# Antibody variants against a Terriglobia DUF2621 family protein

Target, a DUF2621 family protein from Terriglobia: MNWNDAAEDFLNQLLAETPRPVREQTEARLRSTAEMIAEDDGHSRVGVETVIAAWVRNTPETLRPELRHQMERLGLDPRQYRHLLD

Starting antibody Fv, numbered sequentially along each chain: VH: EVQLVQSGAEVKKPGASVKVSCKASGYTPTMPSTHWVRQAPGQGLEWIGGIIKFNGKTIYRRKFQGRVTMTADTSTSTVYMELSSLRSEDTAVYYCARQDRDGIYYWGQGTLVTVSS VL: DVQVTQSPSSLSASVGDRVTITCRSSQSVRLLYGFNLLSWYLHKPGKAPQLLIYEGSYRASGVPDRFSGSGSGTDFTLTISSLQPEDFATYYCMQLYGRPYTFGQGTKVEIK

Structure prediction before any mutation:
Amino acid sequence: MNWNDAAEDFLNQLLAETPRPVREQTEARLRSTAEMIAEDDGHSRVGVETVIAAWVRNTPETLRPELRHQMERLGLDPRQYRHLLD
Amino acid sequence: EVQLVQSGAEVKKPGASVKVSCKASGYTPTMPSTHWVRQAPGQGLEWIGGIIKFNGKTIYRRKFQGRVTMTADTSTSTVYMELSSLRSEDTAVYYCARQDRDGIYYWGQGTLVTVSS
Amino acid sequence: DVQVTQSPSSLSASVGDRVTITCRSSQSVRLLYGFNLLSWYLHKPGKAPQLLIYEGSYRASGVPDRFSGSGSGTDFTLTISSLQPEDFATYYCMQLYGRPYTFGQGTKVEIK
Repeated sequence: MNWNDAAEDFLNQLLAETPRPVREQTEARLRSTAEMIAEDDGHSRVGVETVIAAWVRNTPETLRPELRHQMERLGLDPRQYRHLLD
Repeated sequence: EVQLVQSGAEVKKPGASVKVSCKASGYTPTMPSTHWVRQAPGQGLEWIGGIIKFNGKTIYRRKFQGRVTMTADTSTSTVYMELSSLRSEDTAVYYCARQDRDGIYYWGQGTLVTVSS
Repeated sequence: DVQVTQSPSSLSASVGDRVTITCRSSQSVRLLYGFNLLSWYLHKPGKAPQLLIYEGSYRASGVPDRFSGSGSGTDFTLTISSLQPEDFATYYCMQLYGRPYTFGQGTKVEIK
């Protein structure tokens, strides 16, 4: 499945903040989850919003309180993603 | 093998503006953000701000808010920093740097900006 | 804002010495899965800064193994196990946890 350039750029931003020992495995999981979400939603390409959804879905529930901080650091507004965070 | 090439040194008078360019050349890796850092004579490194690639959002250190503008031209792989209302204390070497998966790894050669009457 | 403070501000050392520089942040820079958003740089006059250590403890590409980073949360240490002539420089820590990103004030390592 093809990815929008912005989606690839956002994924690279996330991976730059992912610990090196788990980075390859994390990339593979995020790509797989994002493509599954895009396909389920009927999209022909992976967009930024789909990668965000995959990222939240792949974050353990115990770590979700820190996601808001990470979103802000990544230039996202957490208020726009309450439906994913709650 | 990424090279960041900055525009040349500039001499400005107080009150003027300067626009420094930073072009990525060679292999074009996936780089999520570009940052600008300066060092005034006898001082340490100071982060000015940055621009995030995926959404174009800029974030500036508060002391530069209102005087600095960062822009990107994705078609030429070039990022710009413009600093206005220059003062003598803005005399510094200005660096662009790009974040990679291993942090802020790639640095330009630096651009000396001298502000004098 | 997250502030980072280095100690010492300067030191004098000889080739072959073990050098230790500390960095303390005003709040934890530890993020998800326990990694730390703190980097160490080497800077010489007329040169661009050089990344030495990222994520608190990982050496950047091309950095000799005499450089090591340790610590977690608020307290970090850069160690040079055997100082070489090319290591006389100013060293900076930088936090990337919170905006604005901030550097320590620097530690100048001078020849004795």

All structures and binding outcomes here are computed predictions, with no experimental measurements behind them.

## Candidate 1

Problem: In which direction, if any, does VH p.Arg101Val move binding to the target?

Solution: Downward: predicted binding deteriorates. In CDR-H3, arginine forms a salt bridge with target Glu27, hydrogen-bonds to Asn12 and contacts Leu15 and Arg23. Valine cannot be placed reliably, but a wholly nonpolar side chain may suit this largely polar patch poorly. The starting design remains the parent sequence.

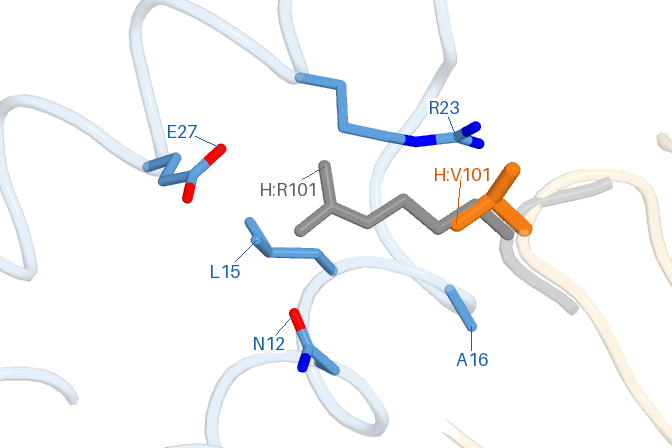
VH p.Arg101Val near target Asn12, Arg23 and Glu27, with the old side chain gray, the new one orange and target residues blue. These views use one predicted model apiece and draw its polar contacts as dashes; the discussion ignores those that don't recur across predictions.

## Candidate 2

Problem: Could VL p.Leu37Glu give the antibody a tighter hold?

Solution: No, the predicted hold is looser, and leucine stays. This CDR-L1 residue rests against target Arg73. Glutamate could in principle pair with arginine, but the model settles on no dependable arrangement. Losing leucine's nonpolar surface is one possible cost.

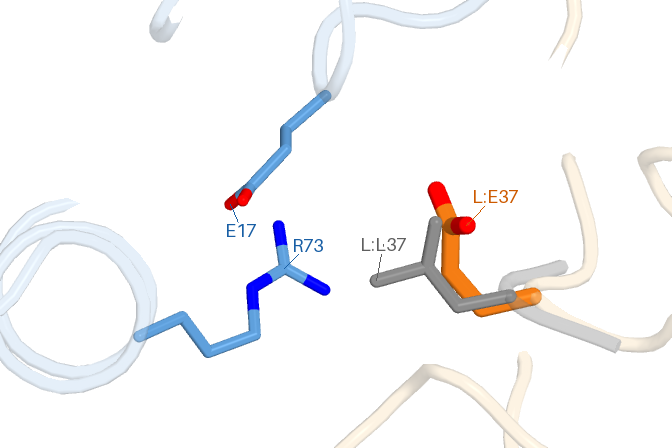
VL p.Leu37Glu beside target Glu17 and Arg73.

## Candidate 3

Problem: Does the VL p.Leu32Ile variant bind more tightly than the parent sequence?

Solution: Yes, it is predicted to bind more tightly. Leucine in CDR-L1 lies against target Leu63, Glu66 and Gln70, while isoleucine keeps only the first two. Its different branching may fit this helical surface better, though the contacts do not explain the gain. The replacement is carried forward.

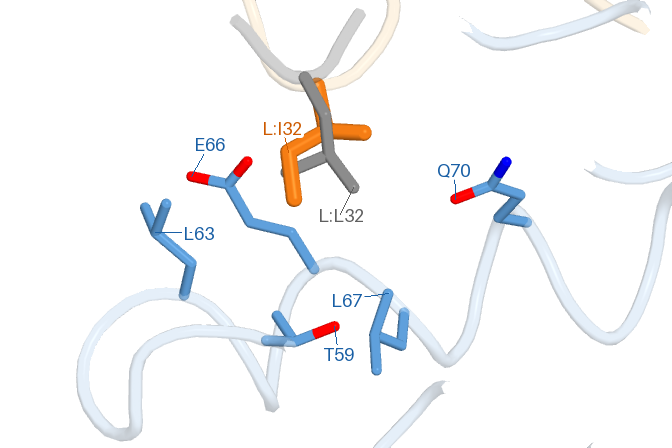
VL p.Leu32Ile with target Leu63, Glu66 and Gln70.

## Candidate 4

Problem: True or false: VL p.Phe35Val changes the parent sequence's binding very little.

Solution: False; computed binding deteriorates. Both side chains reach from CDR-L1 to target Glu17, Thr18 and Pro19. With the partners unchanged, the cause is unclear, though the smaller valine may cover them less well in this setting. The parent sequence is unchanged.

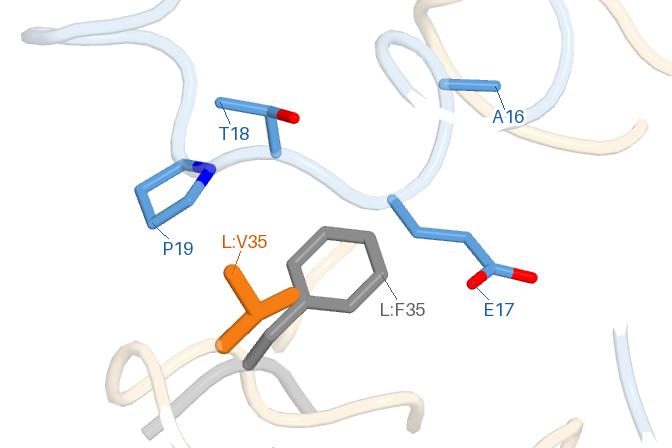
VL p.Phe35Val alongside target Glu17, Thr18 and Pro19.

## Candidate 5

Problem: Does VH p.Phe54Lys weaken or strengthen binding?

Solution: It greatly weakens predicted binding and is dropped. The CDR-H2 phenylalanine nestles against target Asp9, Phe10, Val48 and Leu76, a mostly hydrophobic patch. Lysine's position is uncertain, but burying a charge in place of the ring is probably costly.

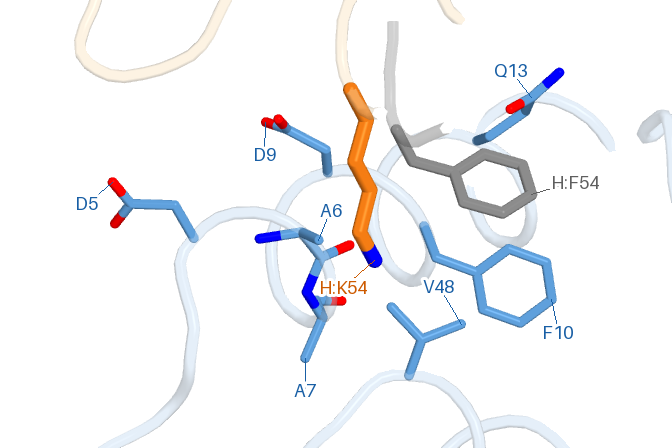
VH p.Phe54Lys laid onto the parent sequence's pose, near target Asp9, Phe10 and Val48.

## Candidate 6

Problem: Is the VL p.Arg99Ile variant a stronger binder than the parent sequence, or a weaker one?

Solution: A weaker one, by prediction. The CDR-L3 arginine leans on target Arg73 and hydrogen-bonds to its backbone, whereas isoleucine makes no lasting contact with the target. The shorter, nonpolar side chain cannot form that bond, which likely explains the loss. Arginine is retained.

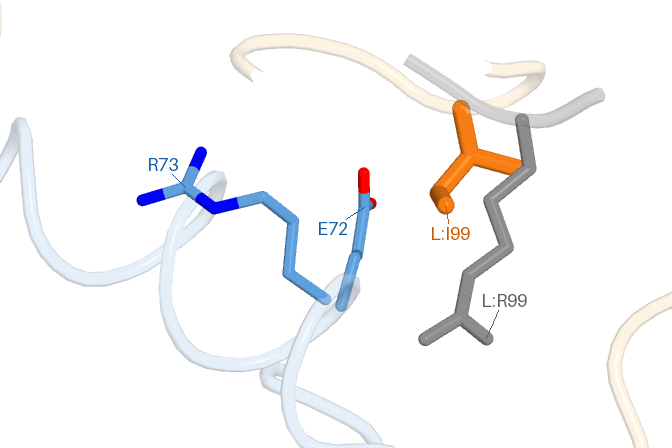
VL p.Arg99Ile near target Glu72 and Arg73.

## Candidate 7

Problem: Which way, if at all, does binding shift with VH p.Phe54His?

Solution: Sharply downward in the prediction, so phenylalanine stays. Histidine finds no well-defined position against the patch formed by target Phe10, Val48 and Leu76. It is aromatic but smaller and more polar, which suggests that a ring alone is not enough here.

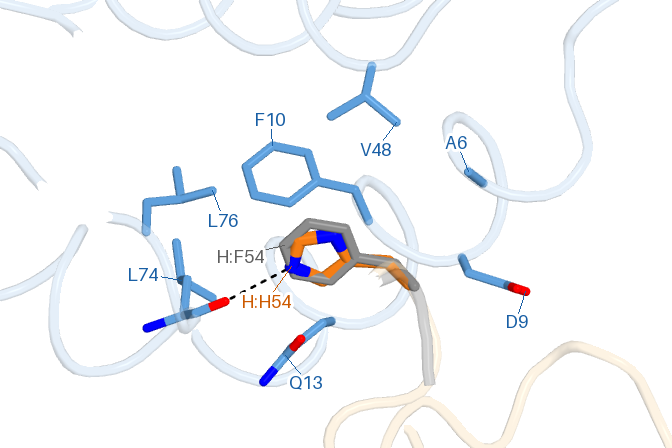
VH p.Phe54His among target Phe10, Val48 and Leu76.

## Candidate 8

Problem: Could VH p.Thr30Tyr tighten the hold on the target?

Solution: No, the modelled hold is far looser. In the parent sequence, this CDR-H1 threonine only grazes target Asn12. Tyrosine's placement is unresolved, and its bulk may crowd the interface or disturb the loop. Threonine is kept.

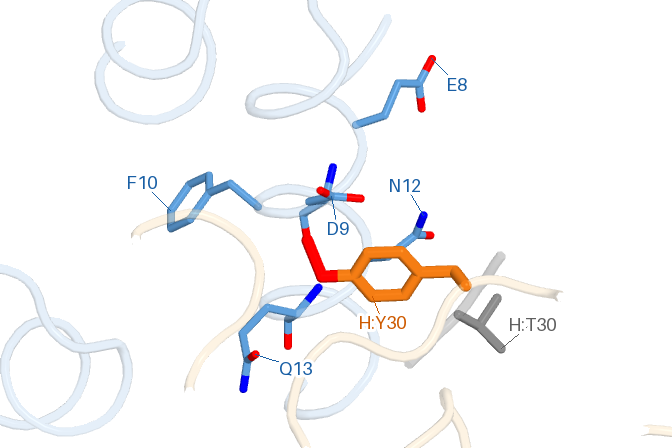
VH p.Thr30Tyr near target Asp9, Asn12 and Gln13.

## Candidate 9

Problem: Does VH p.Asp100Val make binding tighter than in the parent sequence?

Solution: No; predicted binding is much weaker, and aspartate remains. It only brushes target Ala16, and the valine variant yields no trustworthy bound arrangement. Direct contacts do not explain so large a loss; aspartate may instead help shape CDR-H3.

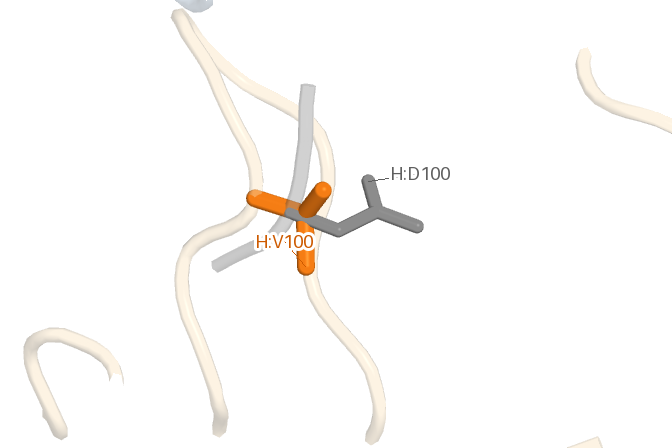
VH p.Asp100Val laid onto the parent sequence's pose, with no target residue close enough to be drawn.

## Candidate 10

Problem: True or false: VH p.Pro32Ile makes very little difference to binding.

Solution: False; predicted binding improves greatly. Both proline and isoleucine sit against target Gln13, while elsewhere VH Arg101 loses its packing against target Arg23. These contacts do not account for the gain. Isoleucine may cover the helix better, or removing proline may let the CDR-H1 backbone relax. This candidate becomes the parent sequence.

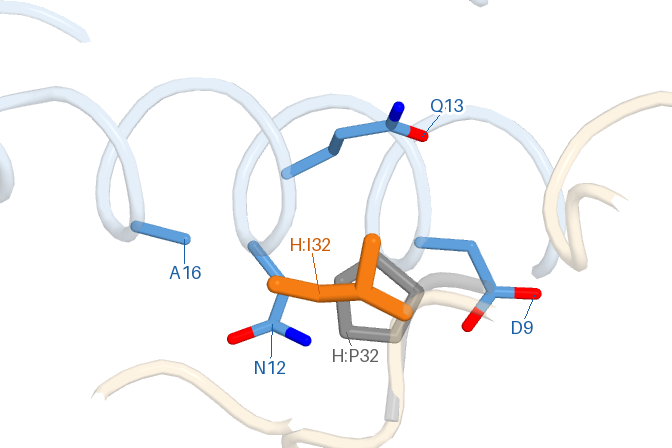
VH p.Pro32Ile beside target Asn12, Gln13 and Ala16.

## Candidate 11

Problem: Is binding weakened or strengthened by VH p.Met31Glu?

Solution: Weakened, the model predicts. Methionine in CDR-H1 lightly touches target Asn12, while glutamate has no consistent partner. Elsewhere, VL Ile32 gains contact with target Glu66, but VL Leu31 leaves target Gln70 and VL Tyr97 loses its backbone hydrogen bond to target His69. The new charge may shift how the antibody sits. Methionine stays.

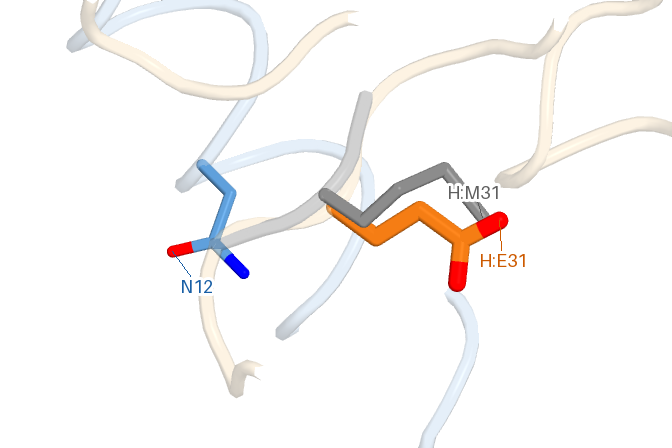
VH p.Met31Glu near target Asn12.

## Candidate 12

Problem: Which better describes the VL p.Leu31Asn variant: a stronger binder than the parent sequence, or a weaker one?

Solution: A stronger binder, as computed. Leucine in CDR-L1 lies against target Glu17 and Gln70, whereas asparagine hydrogen-bonds to both the side chain and the backbone of Glu17. Nearby, VL Tyr33 gains a hydrogen bond to target Trp55, and VL Ile32 trades target Leu63 for Glu66 and Gln70. Backbone hydrogen bonds from VL Leu96 to target Arg73 and from VL Tyr97 to target His69 disappear. The new polar pairings plausibly outweigh those losses, and the replacement is kept.

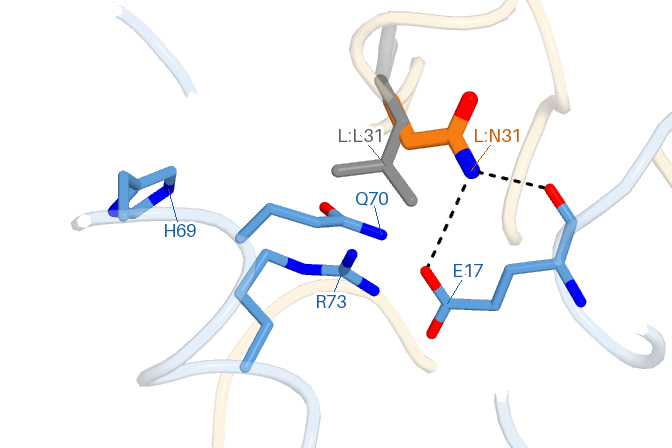
VL p.Leu31Asn with target Glu17, Gln70 and Arg73.

## Candidate 13

Problem: What is the direction of any change in binding with VH p.Phe54Pro?

Solution: Steeply downward: expected binding deteriorates. Phenylalanine now touches target Gln13 as well as Asp9, Phe10, Val48 and Leu76. Proline, whose placement is uncertain, probably cannot span that patch and may distort CDR-H2. The parent sequence stands.

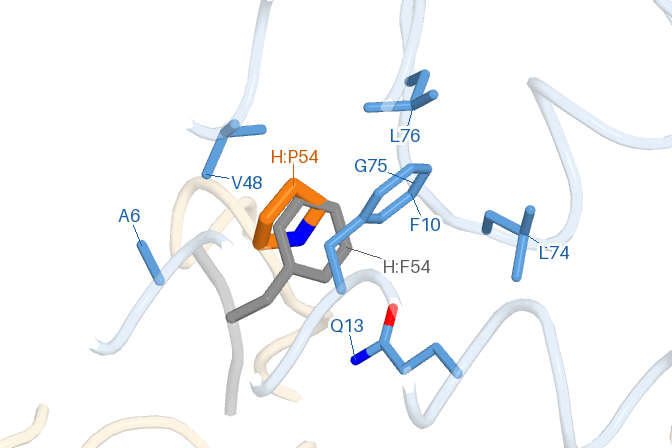
VH p.Phe54Pro near target Phe10, Gln13, Val48 and Leu76.

## Candidate 14

Problem: Could VL p.Phe35Val give the current parent sequence a tighter hold?

Solution: Yes, a tighter hold is predicted. Phenylalanine spans target Ala16 through Pro19, while valine touches only Thr18 and Pro19. The same replacement fares worse in candidate 4, before VH Ile32 and VL Asn31 are present. A smaller side chain may now leave room for VL Asn31 to engage target Glu17, though no variant isolates that link. Valine is carried forward.

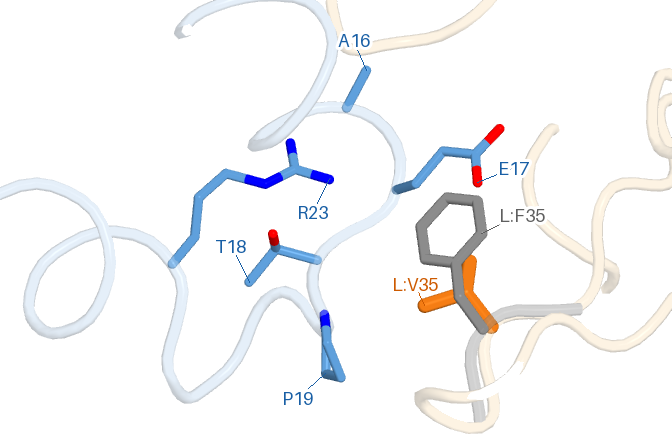
VL p.Phe35Val alongside target Ala16, Glu17, Thr18 and Pro19.

## Candidate 15

Problem: Does the VH p.Arg101Thr variant bind more tightly than the parent sequence?

Solution: No, predicted binding is essentially unchanged. Arginine hydrogen-bonds to target Asn12, makes a backbone hydrogen bond to Arg20, touches Leu15 and pairs with Glu27. Threonine simply rests against target Asn12 and Ala16, so the salt bridge appears dispensable here. Its hydroxyl may suit the site better than valine's methyl in candidate 1, although the parent sequences differ. Arginine stays.

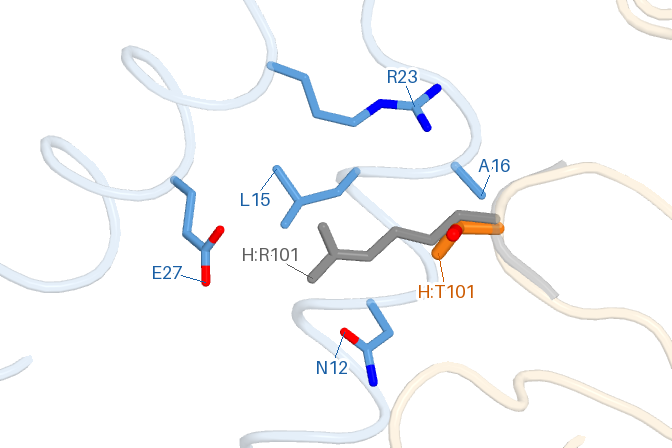
VH p.Arg101Thr near target Asn12, Ala16 and Glu27.

## What the predictions favor

The best design combines VH p.Pro32Ile with VL p.Leu31Asn, p.Leu32Ile and p.Phe35Val. It is predicted to bind far better than the start, through a confidently modelled interface.

Its sequence: VH: EVQLVQSGAEVKKPGASVKVSCKASGYTPTMISTHWVRQAPGQGLEWIGGIIKFNGKTIYRRKFQGRVTMTADTSTSTVYMELSSLRSEDTAVYYCARQDRDGIYYWGQGTLVTVSS VL: DVQVTQSPSSLSASVGDRVTITCRSSQSVRNIYGVNLLSWYLHKPGKAPQLLIYEGSYRASGVPDRFSGSGSGTDFTLTISSLQPEDFATYYCMQLYGRPYTFGQGTKVEIK

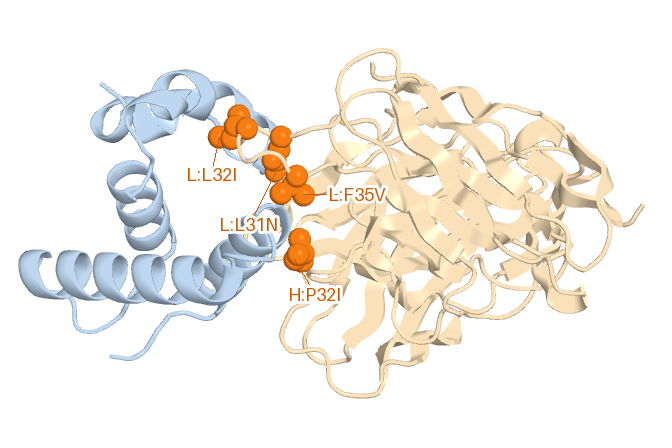
The whole final complex, with the target pale blue, the antibody pale orange and side chains that differ from the start as orange spheres.

In VH, the predictions favor a large hydrophobic ring at position 54, set against target Phe10, Val48 and Leu76. Lysine, histidine and proline all fare far worse there. Isoleucine at VH 32, against target Asn12 and Gln13, brings the one large gain. VH 101 accepts arginine or threonine, suggesting that polarity matters more than charge.

In VL, they favor a hydrogen-bonding asparagine at 31 for target Glu17, a branched isoleucine at 32 against target Glu66 and Gln70, and arginine at 99 to reach the backbone of target Arg73. The preferred size at VL 35 depends on context, with valine favored in the design that already carries VL Asn31 and VH Ile32.

The predictions argue against glutamate at VL 37 or VH 31, tyrosine at VH 30, and valine at VH 100 or 101. VH Thr30, Met31 and Asp100 hardly contact the target, yet each replacement tried there weakens predicted binding, so light contact does not make a position free to change.